# Mutations in a minibinder against creatinine amidohydrolase

Target, bacterial creatinine amidohydrolase: MLSWENTFEEIRAAKPEIAILPIGAIEQHSYHLPIGTDFLSVTHLARKVAEELDAFLLPTLPYSNSQEHQDFAGTIWIKPATLAQVIKDIVHALKHHGIRKIVCMNGHGGNWIIKPTVREINLSDPEVMVIWSGPGRSMAEGAGRPEELHSGDGETSRGLYLYPHLVKEKRIDHIPEEGREFLDYVGIGGTCPDGVWGKPSQATAEKGKERFEAAIKANVEYIRETFARLDAIEKSRKK

Starting binder: MREEVKRKISFGFMDLQNPKNKKLLQDFLDNEATDEDIEEMMRYSKGQYLDYAFVYKDPYMAMIYLDVYIVLATELARRRQ

Co-folded model of the target and the binder:
């Protein structure tokens, strides 16, 4: 795999086919997880996926759409339109160098703008194939658990495996009575006074390891299959 | 069947408006699915529905997962009568 640690000559010689743009966040994760949780987690995932794909790994975008966490110290956010423009500019640079296959690997659920941005890029420029991926591509990850949104079992288990020295011992379990819709009205601070929507008390490093390994495998498979389908569609349309 | 169904659900490819997917899911439920399979798939599909509906703001993907959830919940309810 290639990355920011390589020279331009090494990248030119390798002619990478796929680039991975990981997108993190800087936002509160309750008392026990660092504000860089999404940044750290997606960086680890993207590196492992890039190794398997022999891809060009880009630096993780640290700032993204974290305003729903604004009530908590340390949260830094940019506007959705700003994130969309950063993605467009990076894709433009990659295209300029002949890299047509790009993965936006999202590490933060609040980055809703990524999907419409990917659509706009692809439909505006048939020479690129931008897809999005990230955690949650495997049932083995515990992803999509209906009761969990933030700083729960999933994120805490992953942290205990990937960066245990940054995980504190305090655990607050909290499931609000309100639904996820209230994120639009009051942010997470309005319904989750300790910044938790989930049950971090259930977390273990062993679950973190198993789930992270499943996430690597699922993302590699999803990315390979999706680009293969896109290649077939492109070939069919040129006939 | 079990791994193909799990993969299609996981990737968001189990669109039940496609007759091939509808048949694949029904054949899995009729011939191979355990209650534990159904429960795992239901939890996942409900979580994905909620994320796509209220976090990602993608009603198309939300409906894909809602349709899968309803079929699974209906089958599990039938088994437990």
């Amino acid at each position: 795999m290639l990355s920011w640690e390589n020279t331009f000559e090494e990248i030119r010689a390798a002619k990478p086919e796929i680039a991975i743009l990981p997108i993190g966040a800087i936002e509160q994760h309750s008392y026990h997880l660092p504000i860089g949780t999404d940044f750290l987690s997606v960086t680890h995932l993207a590196r492992k996926v890039a190794e398997e794909l022999d891809a060009f790994l880009l630096p993780t975008l640290p700032y993204s759409n974290s305003q729903e966490h604004q009530d908590f110290a340390g949260t830094i956010w940019i506007k959705p339109a700003t994130l969309a423009q950063v993605i467009k500019d990076i894709v433009h640079a990659l295209k300029h160098h002949g890299i047509r296959k790009i993965v936006c690997m999202n590490g933060h659920g609040g980055n809703w703008i990524i999907k419409p941005t990917v659509r706009e890029i692809n439909l505006s420029d048939p020479e690129v194939m931008v897809i999005w991926s990230g955690p949650g591509r495997s049932m083995a990850e515990g992803a999509g658990r209906p009761e969990e949104l933030h700083s729960g079992d999933g994120e805490t288990s992953r942290g205990l495996y990937l960066y245990p020295h940054l995980v504190k011992e305090k655990r607050i379990d909290h499931i609000p009575e309100e639904g996820r819709e209230f994120l639009d009205y009051v942010g997470i601070g309005g319904t989750c006074p300790d910044g938790v929507w989930g049950k971090p008390s259930q977390a273990t490093a062993e679950k973190g390891k198993e789930r992270f390994e499943a996430a690597i495998k699922a993302n590699v498979e999803y990315i390979r299959e999706t680009f293969a389908r896109l290649d077939a569609i492109e070939k069919s349309r040129k006939k | 069947m079990r791994e193909e169904v799990k993969r299609k659900i996981s990737f968001g490819f189990m669109d039940l408006q496609n007759p091939k997917n509808k048949k694949l899911l029904q054949d899995f439920l009729d011939n191979e699915a355990t209650d534990e399979d159904i429960e795992e798939m239901m939890r996942y599909s409900k979580g994905q529905y909620l994320d796509y509906a209220f976090v990602y703001k993608d009603p198309y993907m939300a409906m894909i997962y809602l349709d899968v959830y309803i079929v699974l919940a209906t089958e599990l309810a039938r088994r437990r009568q």

All structures and binding outcomes here were computed, and none was confirmed by experiment.

Round 1. The binder mutations R43M and K46M appeared, by prediction, to compromise binding severely. Both replaced positive side chains in helix 3 with neutral methionine. Arg43 had only grazed the target's Gly144, Arg145 and Pro146, while Lys46 had rested against Pro146. The variant could not be placed reliably on the target, so neither its new contacts nor the responsible mutation could be identified.

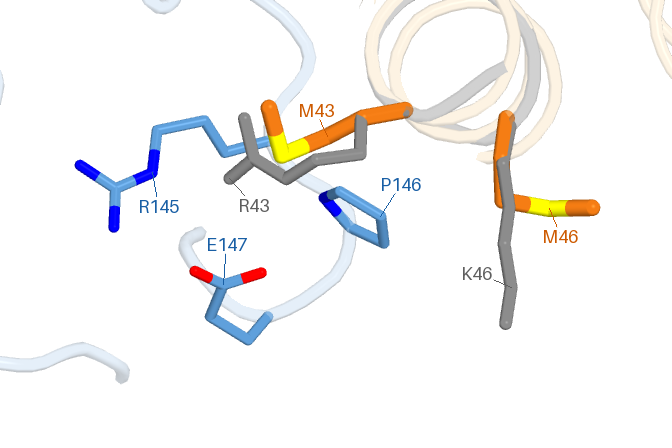
R43M and K46M laid onto the earlier pose near target Arg145, Pro146 and Glu147, with old side chains gray, new ones orange and target residues blue. Only one of the repeated predictions is pictured each time, with dashes for its possible hydrogen bonds; only those that persist from model to model count as bonds in the text.

Round 2. Were the binder to take on E40D and K46G, the predicted result would be a large loss of binding. In helix 3, Glu40 had lain against target Met139 and Lys46 against Pro146. Aspartate has a shorter reach, while glycine has no side chain and tends to loosen helices. Either change might have mattered, but no dependable bound structure emerged.

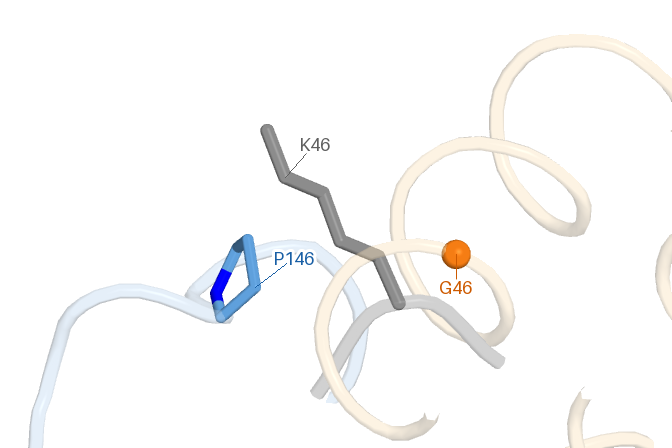
K46G beside target Pro146.

Round 3. In silico, the affinity of the F13W and Y52E variant improved over the working design. Trp13, in a binder loop, covered target Tyr222, Glu225 and Arg229 as phenylalanine had, but with a larger ring system. In helix 3, Tyr52 had leaned on target Lys115 and Trp132, whereas Glu52 formed a salt bridge with Lys115. Elsewhere, an unfavorable approach of binder Lys8 to target Arg229 disappeared, as did binder Arg7's bridge to Glu225 and Phe54's contact with Glu181. Broader aromatic contact and better charge matching were both plausible explanations. The two mutations were carried forward.

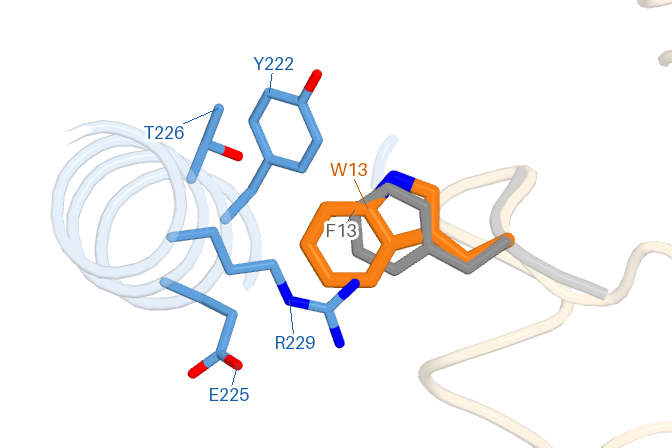
F13W with target Tyr222, Glu225, Thr226 and Arg229.

Round 4. The variant bearing K6L and K57R was predicted to associate with the target less readily than the working design. Leu6, in helix 1, touched target Met139 just as lysine had, and Arg57, in a loop, preserved the salt bridge to target Asp184. The contacts did not explain the decline, and the pair was discarded.

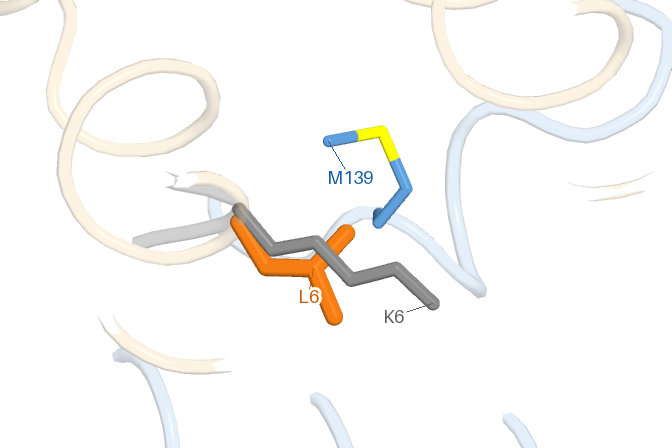
K6L beside target Met139.

Round 5. In this binder, I9M with D51H sharply reduced predicted binding. Ile9 of helix 1 had nestled against target Met139, and Asp51 of helix 3 had paired with target Arg180. The variant's position on the target was left uncertain. Histidine could not supply the negative charge, and methionine is more flexible than branched isoleucine, so either mutation could have been costly.

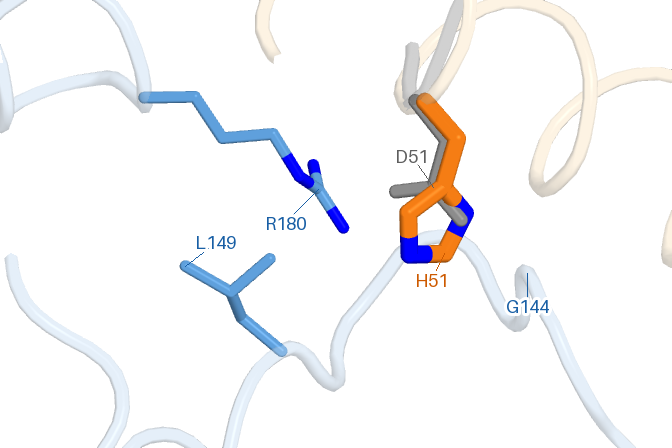
D51H laid onto the earlier pose near target Gly144, Leu149 and Arg180.

Round 6. Our model suggested that Y44N greatly hindered recognition of the target. Tyr44, in helix 3, had lain against target Met139 and hydrogen-bonded to the backbone of Gly136. The small, polar asparagine held no lasting contact. Although binder Phe11 gained a contact with Glu225, Ile9 lost Met139, Trp13 lost Tyr222, and Ser10 lost a hydrogen bond to the Arg137 backbone. Tyr44 therefore seemed to help seat the surrounding interface.

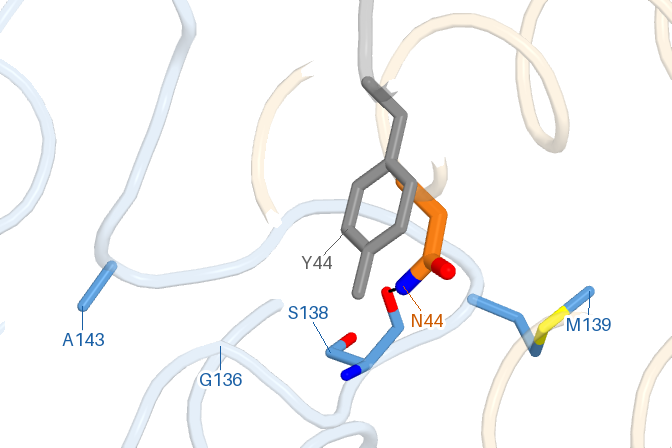
Y44N with target Gly136, Ser138, Met139 and Ala143.

Round 7. According to the calculations, G47S appeared to compromise binding. Gly47, in helix 3, had made a backbone-to-backbone hydrogen bond with target Gly144. Ser47 lacked it and merely brushed Arg145 and Pro146. Binder Lys6 also lost Met139, although Phe11 and Trp13 gained contacts with Glu225 and Thr226, respectively. Even a small side chain may have prevented the two backbones from approaching closely.

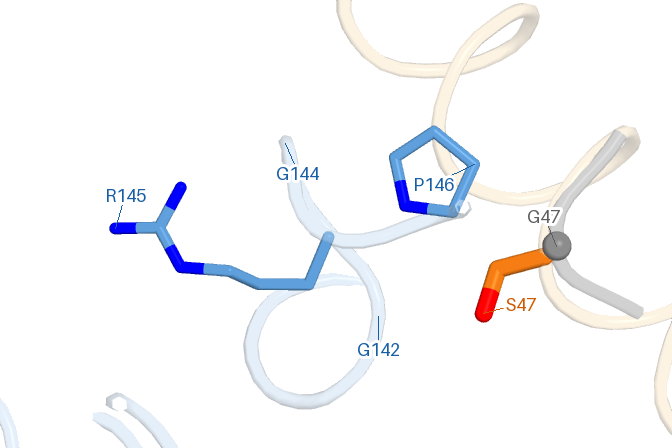
G47S with target Gly142, Gly144, Arg145 and Pro146.

Round 8. Were the binder to take on V55M, the expected result would be an improvement in binding. Val55, in helix 3, had reached only target Gly109. Methionine kept that contact and extended to Leu149 and Leu183, while binder Arg7 regained its salt bridge with Glu225. The longer, flexible side chain probably buried nonpolar surface beyond valine's reach. V55M joined F13W and Y52E in the working design.

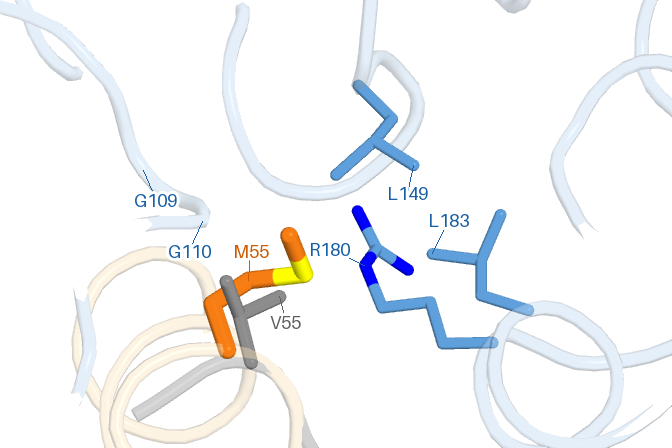
V55M with target Gly109, Gly110, Leu149, Arg180 and Leu183.

Round 9. In silico, the affinity of the E40K and F54Y variant was on par with the working design. Within helix 3, Lys40 gave up glutamate's contact with target Met139, and Tyr54 lay against target Arg180 as phenylalanine had. Unless the effects cancelled, neither the charge reversal nor the added hydroxyl mattered much. Neither was retained.

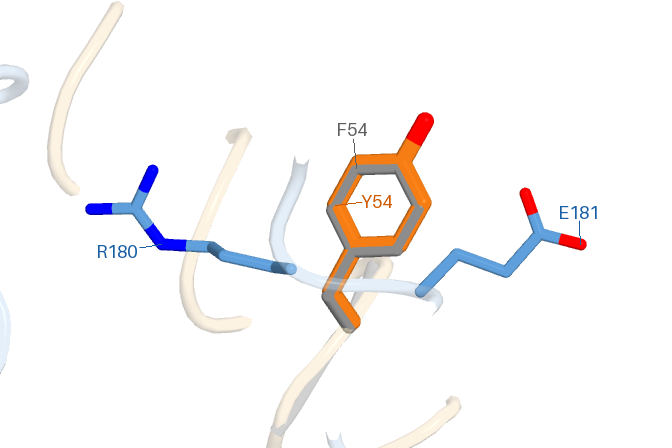
F54Y with target Arg180 and Glu181.

Round 10. The variant bearing R7Y and Y44I was predicted to associate far less readily than the working design. Tyr7, in helix 1, traded arginine's salt bridge with target Glu225 for a hydrogen bond to Lys217 and contacts with Lys217, Ala218 and Glu221. Ile44 touched target Ala143 in place of Gly136 and Met139. Binder Asp51 gained a bridge to Arg180, but Ile9, Glu40 and Met41 all lost Met139. This disruption resembled round 6 and pointed toward position 44, although R7Y could have contributed.

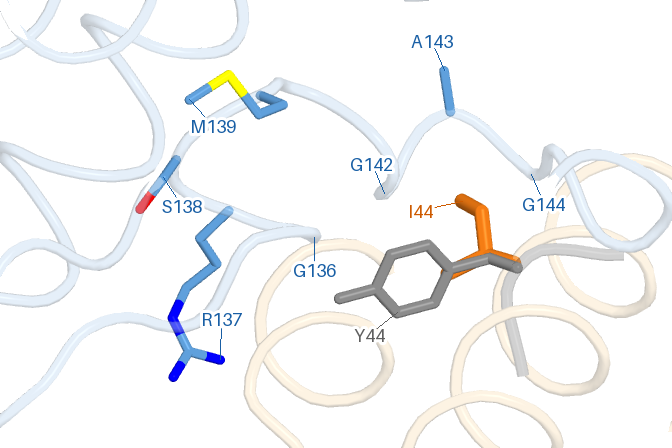
Y44I beside the target stretch from Gly136 to Gly144.

Round 11. In this binder, K46D with L50M reduced predicted binding. In helix 3, Asp46 still touched target Pro146, while Met50 kept leucine's contact with Arg180 but lost the one with Pro146. Binder Tyr44 exchanged its hydrogen bond to Gly136 for contacts with Arg137 and Ser138, Met41 lost Met139, and Trp13 gained Thr226. The helix may have settled less snugly, through either mutation or both.

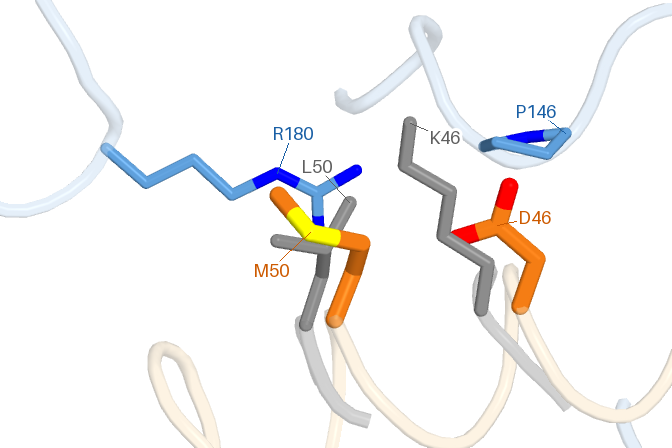
L50M and K46D with target Pro146 and Arg180.

Round 12. Our model suggested that D58E hindered recognition of the target. Asp58, in the loop after helix 3, had formed a salt bridge with target Lys115, which Glu58 scarcely contacted. The charge was unchanged, so the extra methylene group had presumably put the carboxylate out of position.

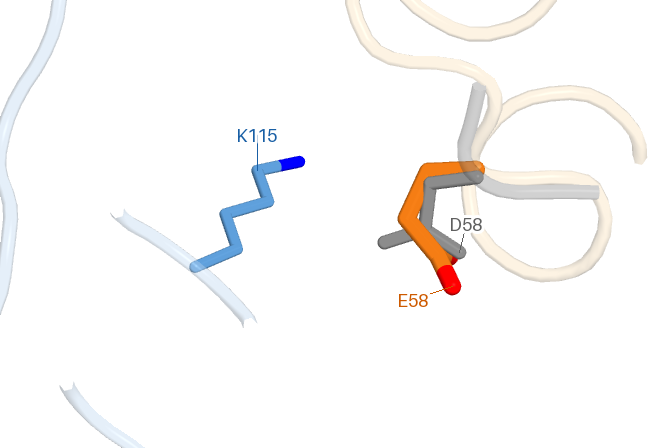
D58E beside target Lys115.

Round 13. By the same calculations, S10A with D58N appeared to compromise binding. Ser10, in helix 1, had only skimmed target Arg137 and Met139, and alanine did likewise while also brushing Gly136. Neutral Asn58 lost the salt bridge to target Lys115, although binder Arg7 gained one with Glu221. Read alongside round 12, this suggested that position 58 needed both the length and the charge of aspartate, though an effect of S10A could not be excluded.

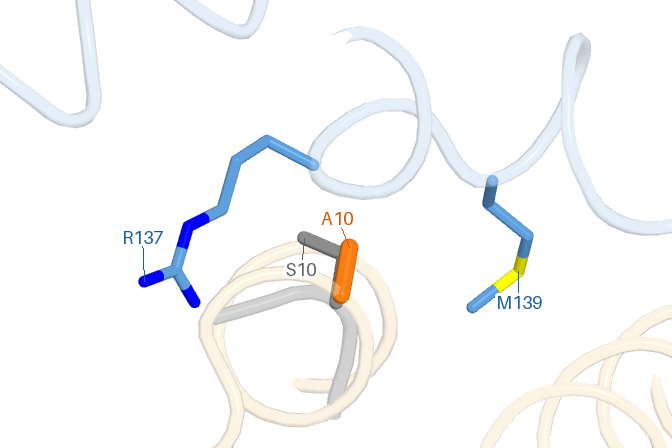
S10A with target Arg137 and Met139.

Round 14. Were the binder to take on Y44F, essentially no change in binding would be expected. Without the hydroxyl, Phe44 lost the hydrogen bond to target Gly136, but its ring stayed against Met139 and also touched Ala143. Given the results with asparagine and isoleucine, the aromatic ring seemed to be the important part of Tyr44. The working design kept tyrosine.

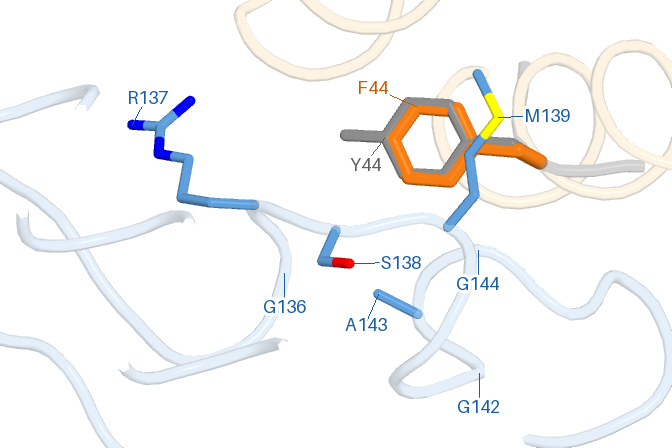
Y44F beside the target stretch from Gly136 to Gly144.

Round 15. In silico, the E40G variant's affinity roughly matched that of the working design. Gly40 lost the contact with target Met139, while binder Ser10 gained a backbone hydrogen bond with Arg137 and Trp13 reached Thr226. As in round 9, the glutamate seemed dispensable, which made K46G the likelier cause of the loss in round 2. E40G was not adopted.

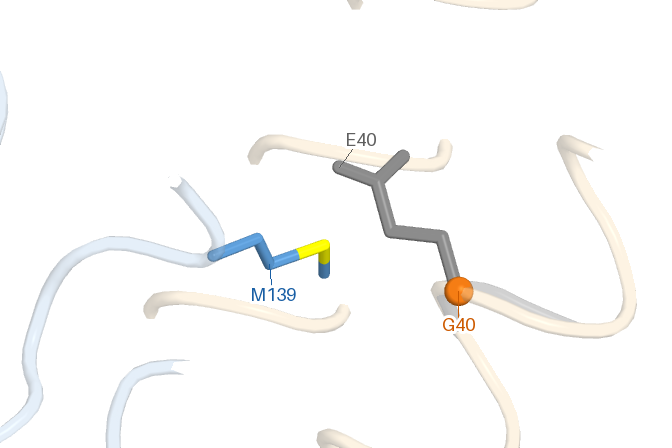
E40G beside target Met139.

Round 16. The variant bearing I9Y and Y44V was predicted to associate far less readily than the working design. Binder Ile9 and Tyr44 had both rested on target Met139, and with both replaced, no trustworthy complex was obtained. Valine removed the ring at position 44, in keeping with the earlier losses there, but the bulkier Tyr9 might also have crowded the site.

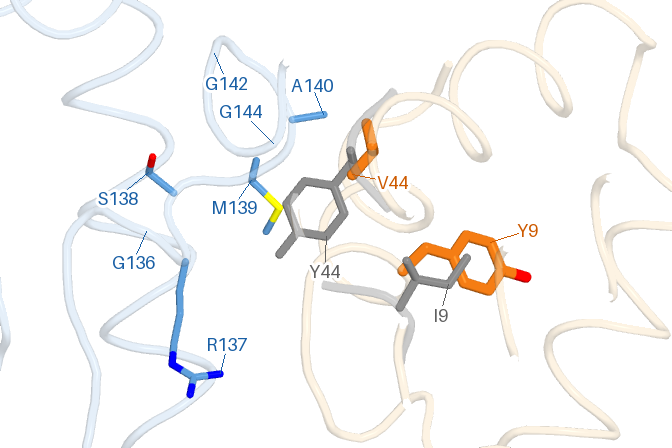
Y44V and I9Y with the target residues Gly136 to Ala140, Gly142 and Gly144.

The best design overall came from round 8 and carried F13W, Y52E and V55M. Its interface was modelled with confidence, and its predicted binding was far better than that of the starting binder.

Final binder: MREEVKRKISFGWMDLQNPKNKKLLQDFLDNEATDEDIEEMMRYSKGQYLDEAFMYKDPYMAMIYLDVYIVLATELARRRQ

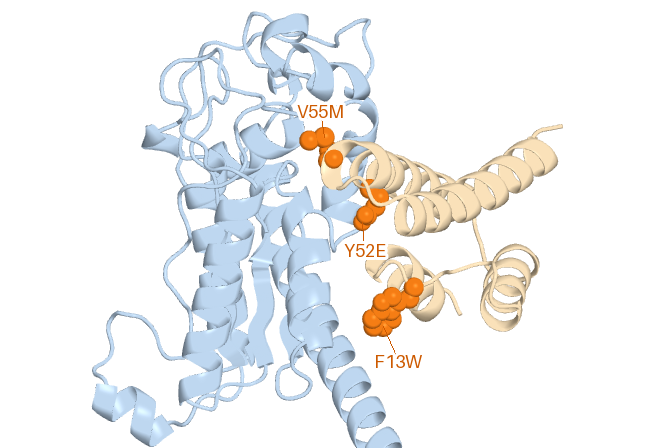
The whole final complex, with the target pale blue, the binder pale orange and the side chains that differ from the start as orange spheres.

On this target, the predictions favored close packing around Met139, supplied by binder Lys6, Ile9, Met41 and an aromatic ring at position 44, either tyrosine or phenylalanine. They favored glycine at 47, where the backbones met, and a long nonpolar methionine at 55 to reach target Leu149 and Leu183. Binder Phe11 and Trp13 covered the helix around Tyr222, and Tyr56 contacted Trp132 and Asn106. Target Lys115 was best served by Asp58 together with Glu52, although the benefit of Glu52 was never separated from that of Trp13.

Binder Arg7, Asp51 and Lys57 made further salt bridges with target Glu225, Arg145 and Asp184, respectively, while Lys46 and Leu50 covered Pro146. These five were changed only in double mutants, all predicted to bind worse, so their individual importance remained uncertain. Position 40 tolerated glycine or lysine, and position 54 appeared to accept either phenylalanine or tyrosine. The predictions argued against smaller, nonaromatic residues at 44, adding a side chain at 47, and lengthening or neutralizing the aspartate at 58.